Biochemist: The target is an HxlR family transcriptional regulator from Actinomycetes, possibly just one domain: MTRSRAQDPDVCGVTAAIAVIDGKWKTALLWVLESGPHRPGELRRQLPGLSEKVLTQTLREMEGDGLVHREVYDVRPLKTEYSLTPFGRDLSEALAPLSDWGHRRLERLAAAS

The starting design is a 74-residue minibinder: DFEKYYDSGDYVKDGETIHLDLVLSINKKTGKALVIALNKKGEAVAILMFSKVDDPKAVIERAKLLIKTLLENQ

Folding the sequences together gives this model.
Amino acid sequence: MTRSRAQDPDVCGVTAAIAVIDGKWKTALLWVLESGPHRPGELRRQLPGLSEKVLTQTLREMEGDGLVHREVYDVRPLKTEYSLTPFGRDLSEALAPLSDWGHRRLERLAAAS
Amino acid sequence: DFEKYYDSGDYVKDGETIHLDLVLSINKKTGKALVIALNKKGEAVAILMFSKVDDPKAVIERAKLLIKTLLENQ
Repeated sequence: MTRSRAQDPDVCGVTAAIAVIDGKWKTALLWVLESGPHRPGELRRQLPGLSEKVLTQTLREMEGDGLVHREVYDVRPLKTEYSLTPFGRDLSEALAPLSDWGHRRLERLAAAS
Repeated sequence: DFEKYYDSGDYVKDGETIHLDLVLSINKKTGKALVIALNKKGEAVAILMFSKVDDPKAVIERAKLLIKTLLENQ
């Protein structure tokens, strides 16, 4: 894991950004939350293969990195929704060209084999 | 607001054939798509994100090619 690299004074902005999107599900959660606030069950329905345990852990990490906001409504039964912060939305938008680049890399690997 | 499309395919990984179910989700608000490939246990073995979607069939066929490349490129 490269988390100590994120605090290195020579760390570039790309390395710092990669540190907050590590793991399988963070970019997928950003993708779902681009459409607005979601309750945890709605997130799981949109992302088959995502367990409740992994979702909870992942959202906690994303909240700690300032990417998502958790809102708890004082109603019965209690309602919790997650949404993108402005910072999280900025990150989500920045990832699109990187994803396109990654697909081109896979094409190059296929051609080289 | 998400549109869902489903497909499946067999792939070769480490000399063994594996069956994957593919779920394509299109975010109608952003125009982006997500493809999740699931094994028989329901585990996600690949997650692909596409920044432009003009034809869902083209996206899912593209996803199949990329998954094949990832799994079969030893």

What does the site look like?

Structural biologist: All structures and binding effects here are computed by a model, not measured. The binder's strands cover the target's helical W25, A28 and W31 and its loop residues L47 and P48. The binder's helix lies against target H103, L106 and A110.

Biochemist: What does I to M at position 47 of the binder do?

Structural biologist: Predicted binding is essentially unchanged, so the starting design remains the current lead. On the fourth strand, either residue rests against target K24 and W25. Methionine, hydrophobic and similar in size, seems an adequate substitute.

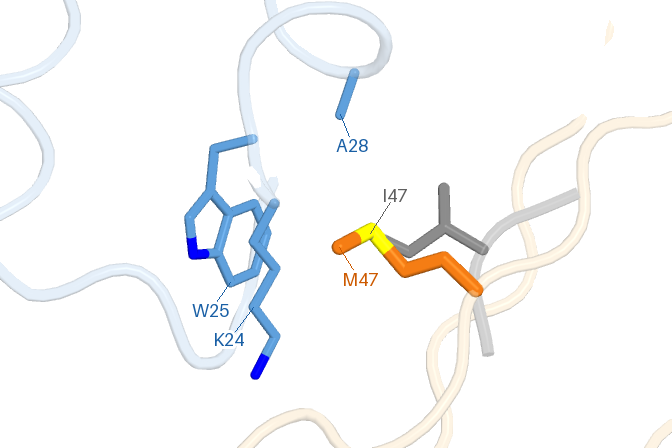
I to M at position 47, with the old side chain gray, the new one orange, and target K24, W25 and A28 blue. In every panel, a dashed line is a polar contact in that particular model; the text goes by what most predictions agree on, which may be fewer bonds.

Biochemist: And F to L at position 2?

Structural biologist: That is a predicted loss. The first-strand phenylalanine touches target W31, V32 and Q46. Leucine misses V32, and binder K4 loses its hydrogen bond to the Q46 side chain. The broader ring probably fills this spot better.

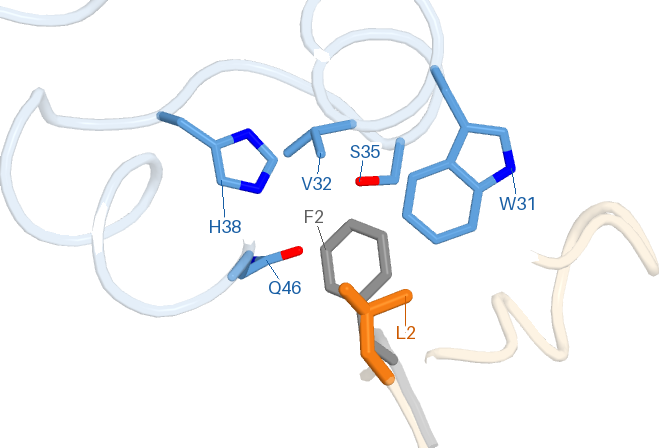
F to L at position 2, near target W31, V32 and Q46.

Biochemist: How about L to Q at position 34?

Structural biologist: Computed binding goes down. From the third strand, leucine meets target A28 and W31, whereas glutamine keeps only W31. A polar amide is probably a poor match for this hydrophobic patch.

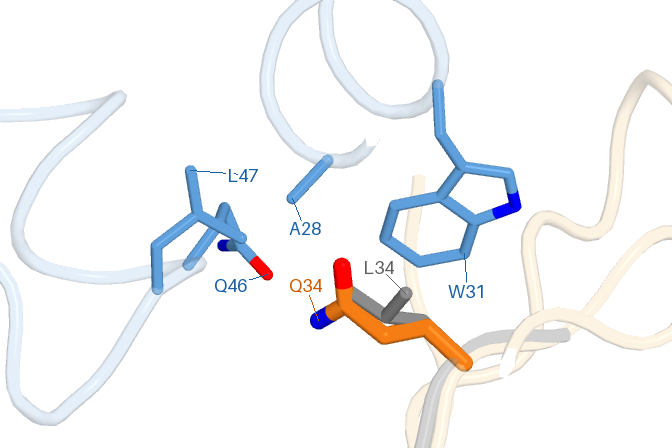
L to Q at position 34, beside target A28 and W31.

Biochemist: What happens with A to Y at position 44?

Structural biologist: It is predicted to impair binding. This loop alanine sits against target W25 while its backbone hydrogen-bonds to K24. Tyrosine touches both but gives up the bond, perhaps because its bulk displaces the loop.

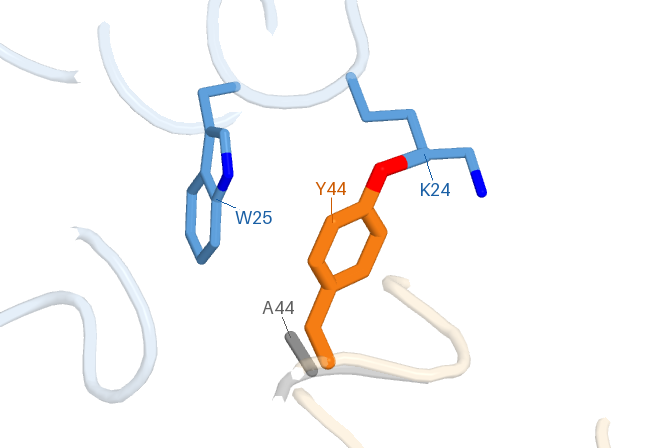
A to Y at position 44, with target K24 and W25.

Biochemist: And R to N at position 62?

Structural biologist: The model sees little difference, and the mutation is not kept. Arginine on the binder's helix forms a salt bridge with target E107, while asparagine finds no lasting partner. That bridge apparently contributes little.

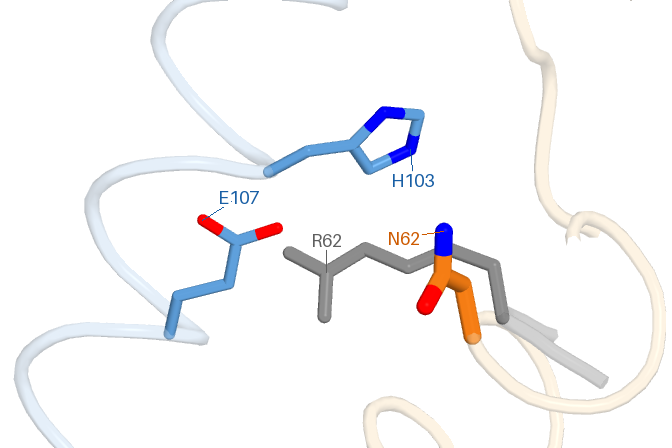
R to N at position 62, near target H103 and E107.

Biochemist: What about A to G at position 33?

Structural biologist: A predicted gain makes this variant the current lead. Either residue only grazes target W31 from the third strand. Elsewhere, binder F2 reaches target S35 and binder L48 reaches H103, while some other contacts disappear. Glycine may let the sheet settle differently, but the local contacts don't explain the gain.

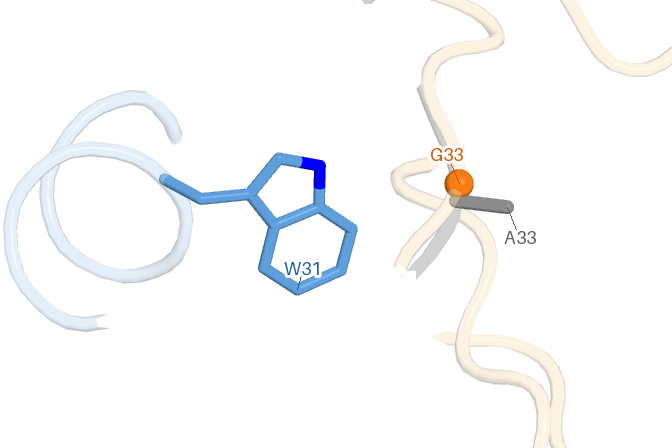
A to G at position 33, beside target W31.

Biochemist: How does I to W at position 47 fare?

Structural biologist: Computed binding drops sharply. Tryptophan retains isoleucine's contact with target K24 but loses W25, and binder L34 comes away from target A28. Since methionine is tolerated, the large, rigid ring is probably too much for the space.

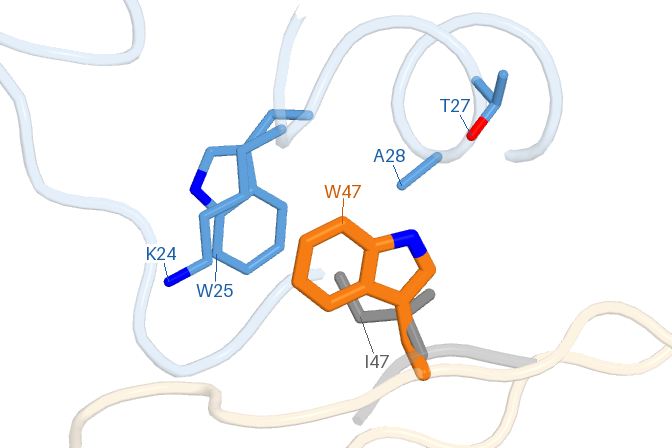
I to W at position 47, among target K24, W25, T27 and A28.

Biochemist: What about I to Y at position 36 with M to T at position 49?

Structural biologist: Together they give a large predicted loss. On the third strand, tyrosine meets target L47 and P48 as isoleucine does. On the fourth, threonine adds a hydrogen bond to target S99 but lacks methionine's packing against T27 and W31. Its shorter reach may matter, though neither mutation is tested alone.

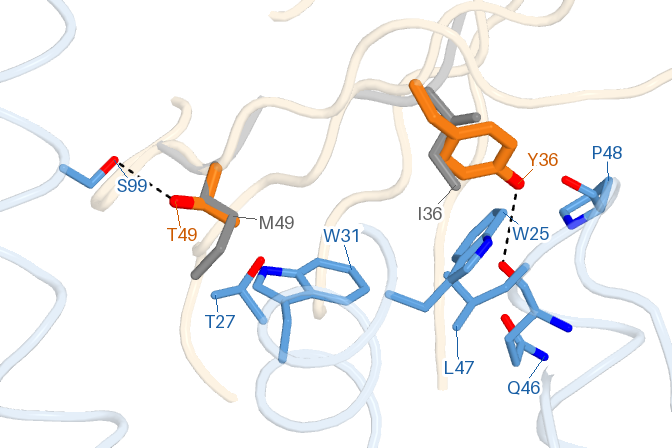
I to Y at position 36 and M to T at position 49, with target T27, W31, L47, P48 and S99.

Biochemist: And L to S at position 38 with L to F at position 66?

Structural biologist: This variant is less likely to bind, by the model. Serine on the third strand nearly loses leucine's contact with target P48. Phenylalanine on the helix keeps the same target neighbours, H103, L106 and E107, although binder T69 shifts from L106 to L109. Either reduced cover of the proline or a crowded helix could be responsible.

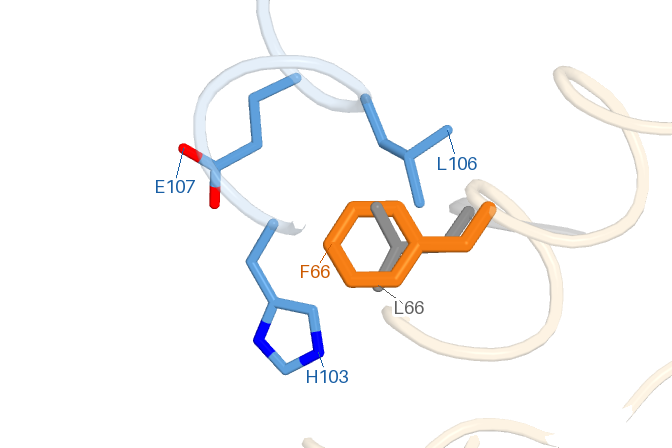
L to F at position 66, against target H103, L106 and E107.

Biochemist: What comes of S to E at position 25 plus L to M at position 38?

Structural biologist: The pair is predicted to impair binding severely. Glutamate on the second strand keeps serine's contact with target W31 and adds a hydrogen bond to Q46, while methionine still touches P48. However, binder K4 loses its bond to Q46, and binder F2 loses target V32. Glutamate may disturb its neighbours, but its effect isn't isolated.

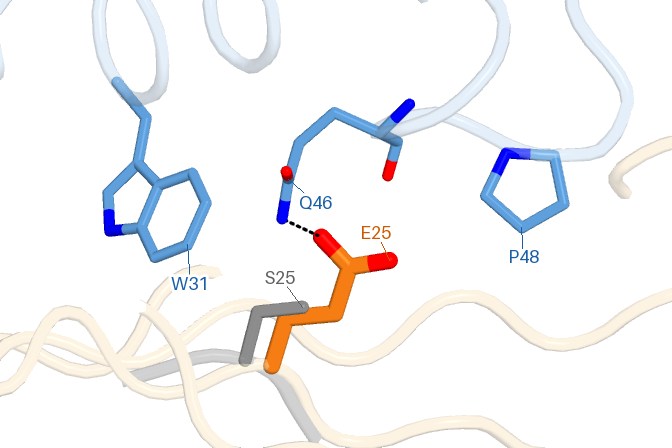
S to E at position 25, near target W31, Q46 and P48.

Biochemist: And L to M at position 66 with L to Q at position 70?

Structural biologist: Computed binding falls. Methionine keeps target H103 and L106 but loses E107, and position 70 only brushes L106 before and after. This helix face may prefer leucine's shape and hydrophobicity, though which mutation matters is unclear.

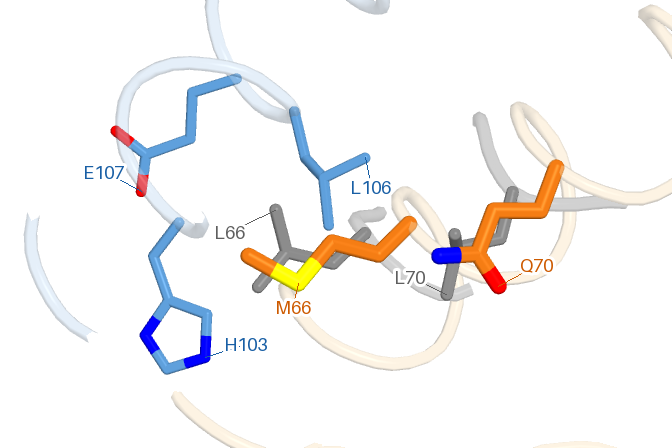
L to M at position 66 and L to Q at position 70, with target H103, L106 and E107.

Biochemist: What about D to Q at position 1 with G to V at position 9?

Structural biologist: They are predicted to improve binding, and both join G33 in the current lead. The terminal aspartate has no stable partner, whereas glutamine hydrogen-bonds to target S35 and H38. Position 9 makes no lasting target contact either way, but valine favors strands and might steady the first one. This variant alone can't assign the credit.

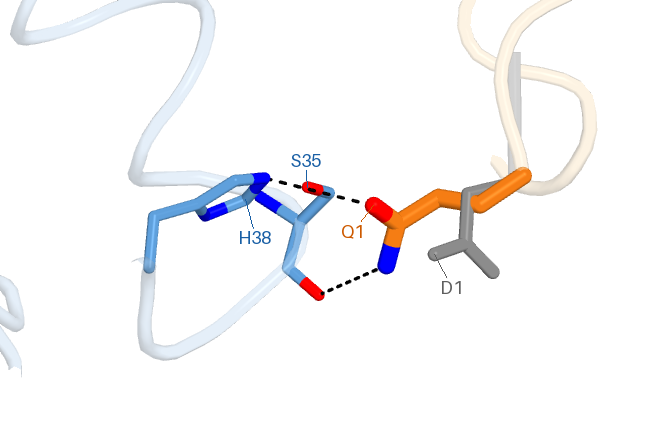
D to Q at position 1, beside target S35 and H38.

Biochemist: How about F to K at position 50 with L to V at position 70?

Structural biologist: The result is a predicted loss. In the current lead, the fourth-strand phenylalanine lies against target H103 and the leucine against L106. Both replacements hardly reach those partners, so reduced packing at either site could explain it.

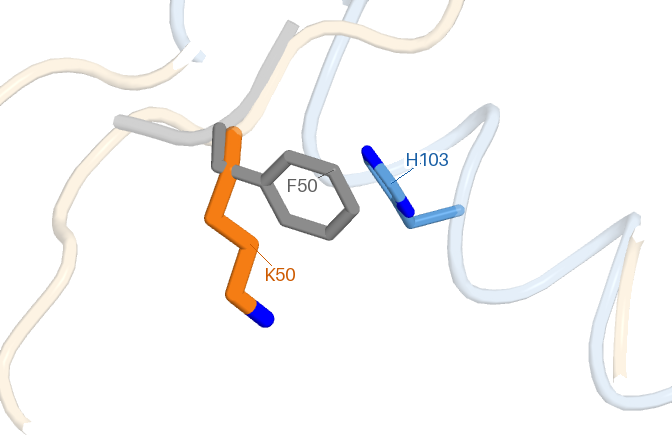
F to K at position 50, next to target H103.

Biochemist: And M to R at position 49?

Structural biologist: Computed binding goes up, and the current lead takes on this mutation. Arginine preserves methionine's packing against target T27 and W31 and adds L95. It also forms a salt bridge with target E34 and hydrogen bonds to S92 and the T27 backbone, though the backbone bond to H103 goes. Its long stem apparently serves the hydrophobic surface while its charged tip reaches polar partners.

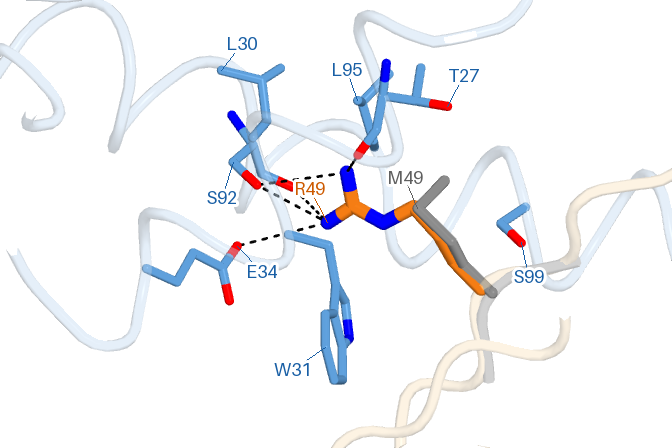
M to R at position 49, among target T27, W31, E34, S92 and L95.

Biochemist: What follows from K to V at position 32 with L to S at position 70?

Structural biologist: By the model, this variant is far less likely to bind. The third-strand lysine's salt bridge to target E34 gives way to packing and a backbone hydrogen bond with W31. Serine still touches target L106 but offers less hydrophobic surface than leucine. Either change could be costly.

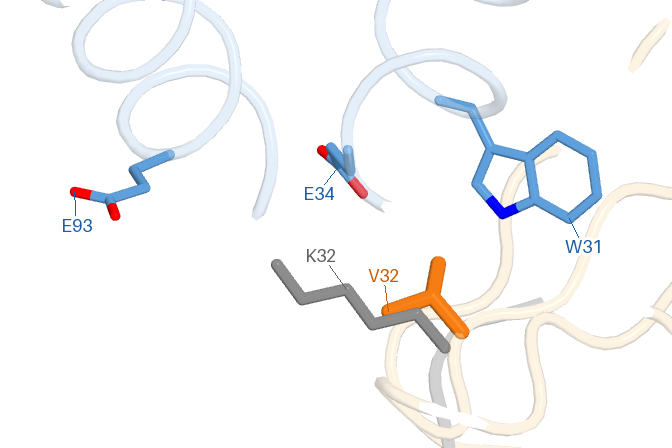
K to V at position 32, near target W31, E34 and E93.

Biochemist: What does reverting Q to D at position 1 do?

Structural biologist: Predicted binding holds about level, and the current lead keeps glutamine. Aspartate gives up the hydrogen bonds and packing with target S35, so these seem dispensable. That hints that binder V9 matters more in the earlier pair, although R49 is now present too.

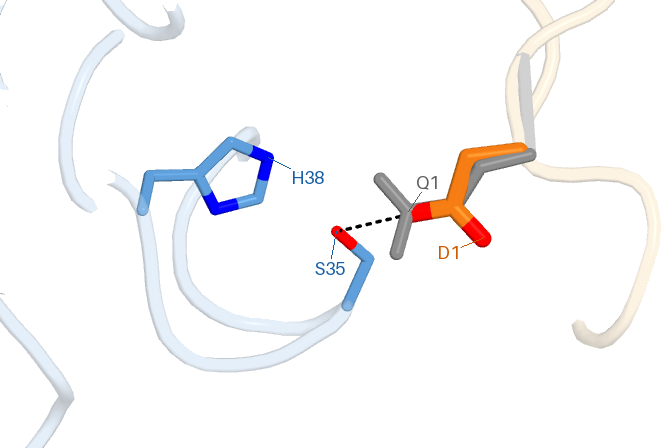
Q to D at position 1, with target S35 and H38.

Biochemist: And L to K at position 34 with I to M at position 36?

Structural biologist: That brings a steep predicted loss. Methionine retains isoleucine's contacts with target L47 and P48, while lysine keeps W31 but loses A28. Binder Q1 also leaves target S35. Given the glutamine result at position 34, a charge on that hydrophobic patch is a plausible cause, though methionine may contribute.

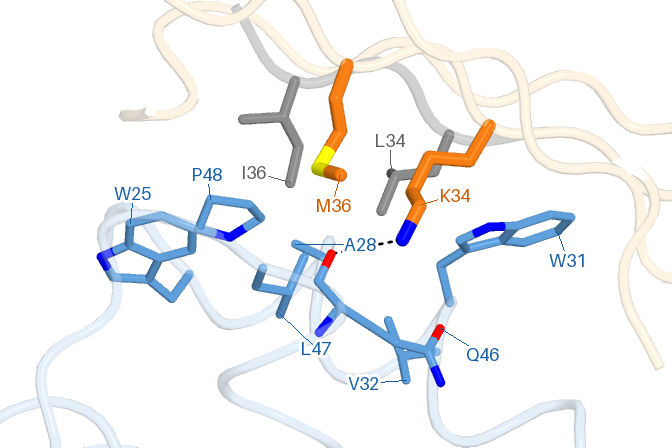
L to K at position 34 and I to M at position 36, with target A28, W31, L47 and P48.

Biochemist: Which design comes out best overall?

Structural biologist: The one carrying Q1, V9, G33 and R49, which shows a large predicted gain over the start and a confidently modelled interface: QFEKYYDSVDYVKDGETIHLDLVLSINKKTGKGLVIALNKKGEAVAILRFSKVDDPKAVIERAKLLIKTLLENQ

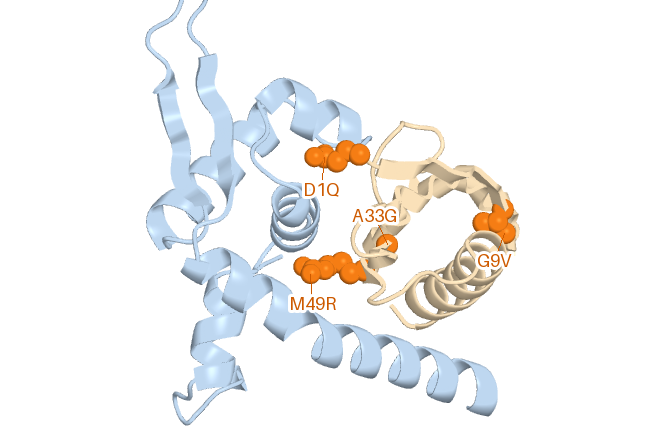
The whole final complex, with the target pale blue, the binder pale orange and side chains that differ from the start as orange spheres.

Biochemist: So what does this target want from a binder?

Structural biologist: The predictions favor hydrophobic cover around target W31, from an aromatic ring at binder position 2 and leucine at 34. Beside target K24 and W25, they favor a small residue at 44 and a medium hydrophobic one at 47. Glycine is preferred at 33, as is arginine at 49, where it both packs and reaches target E34.

Paired mutations give weaker support for keeping binder S25 small, K32 positive, valine at 9, and I36, L38, F50, L66 and L70 against target P48, H103 and L106. The predictions argue against bulky rings at 44 or 47, polar side chains at 34, and giving up packing just to add a hydrogen bond.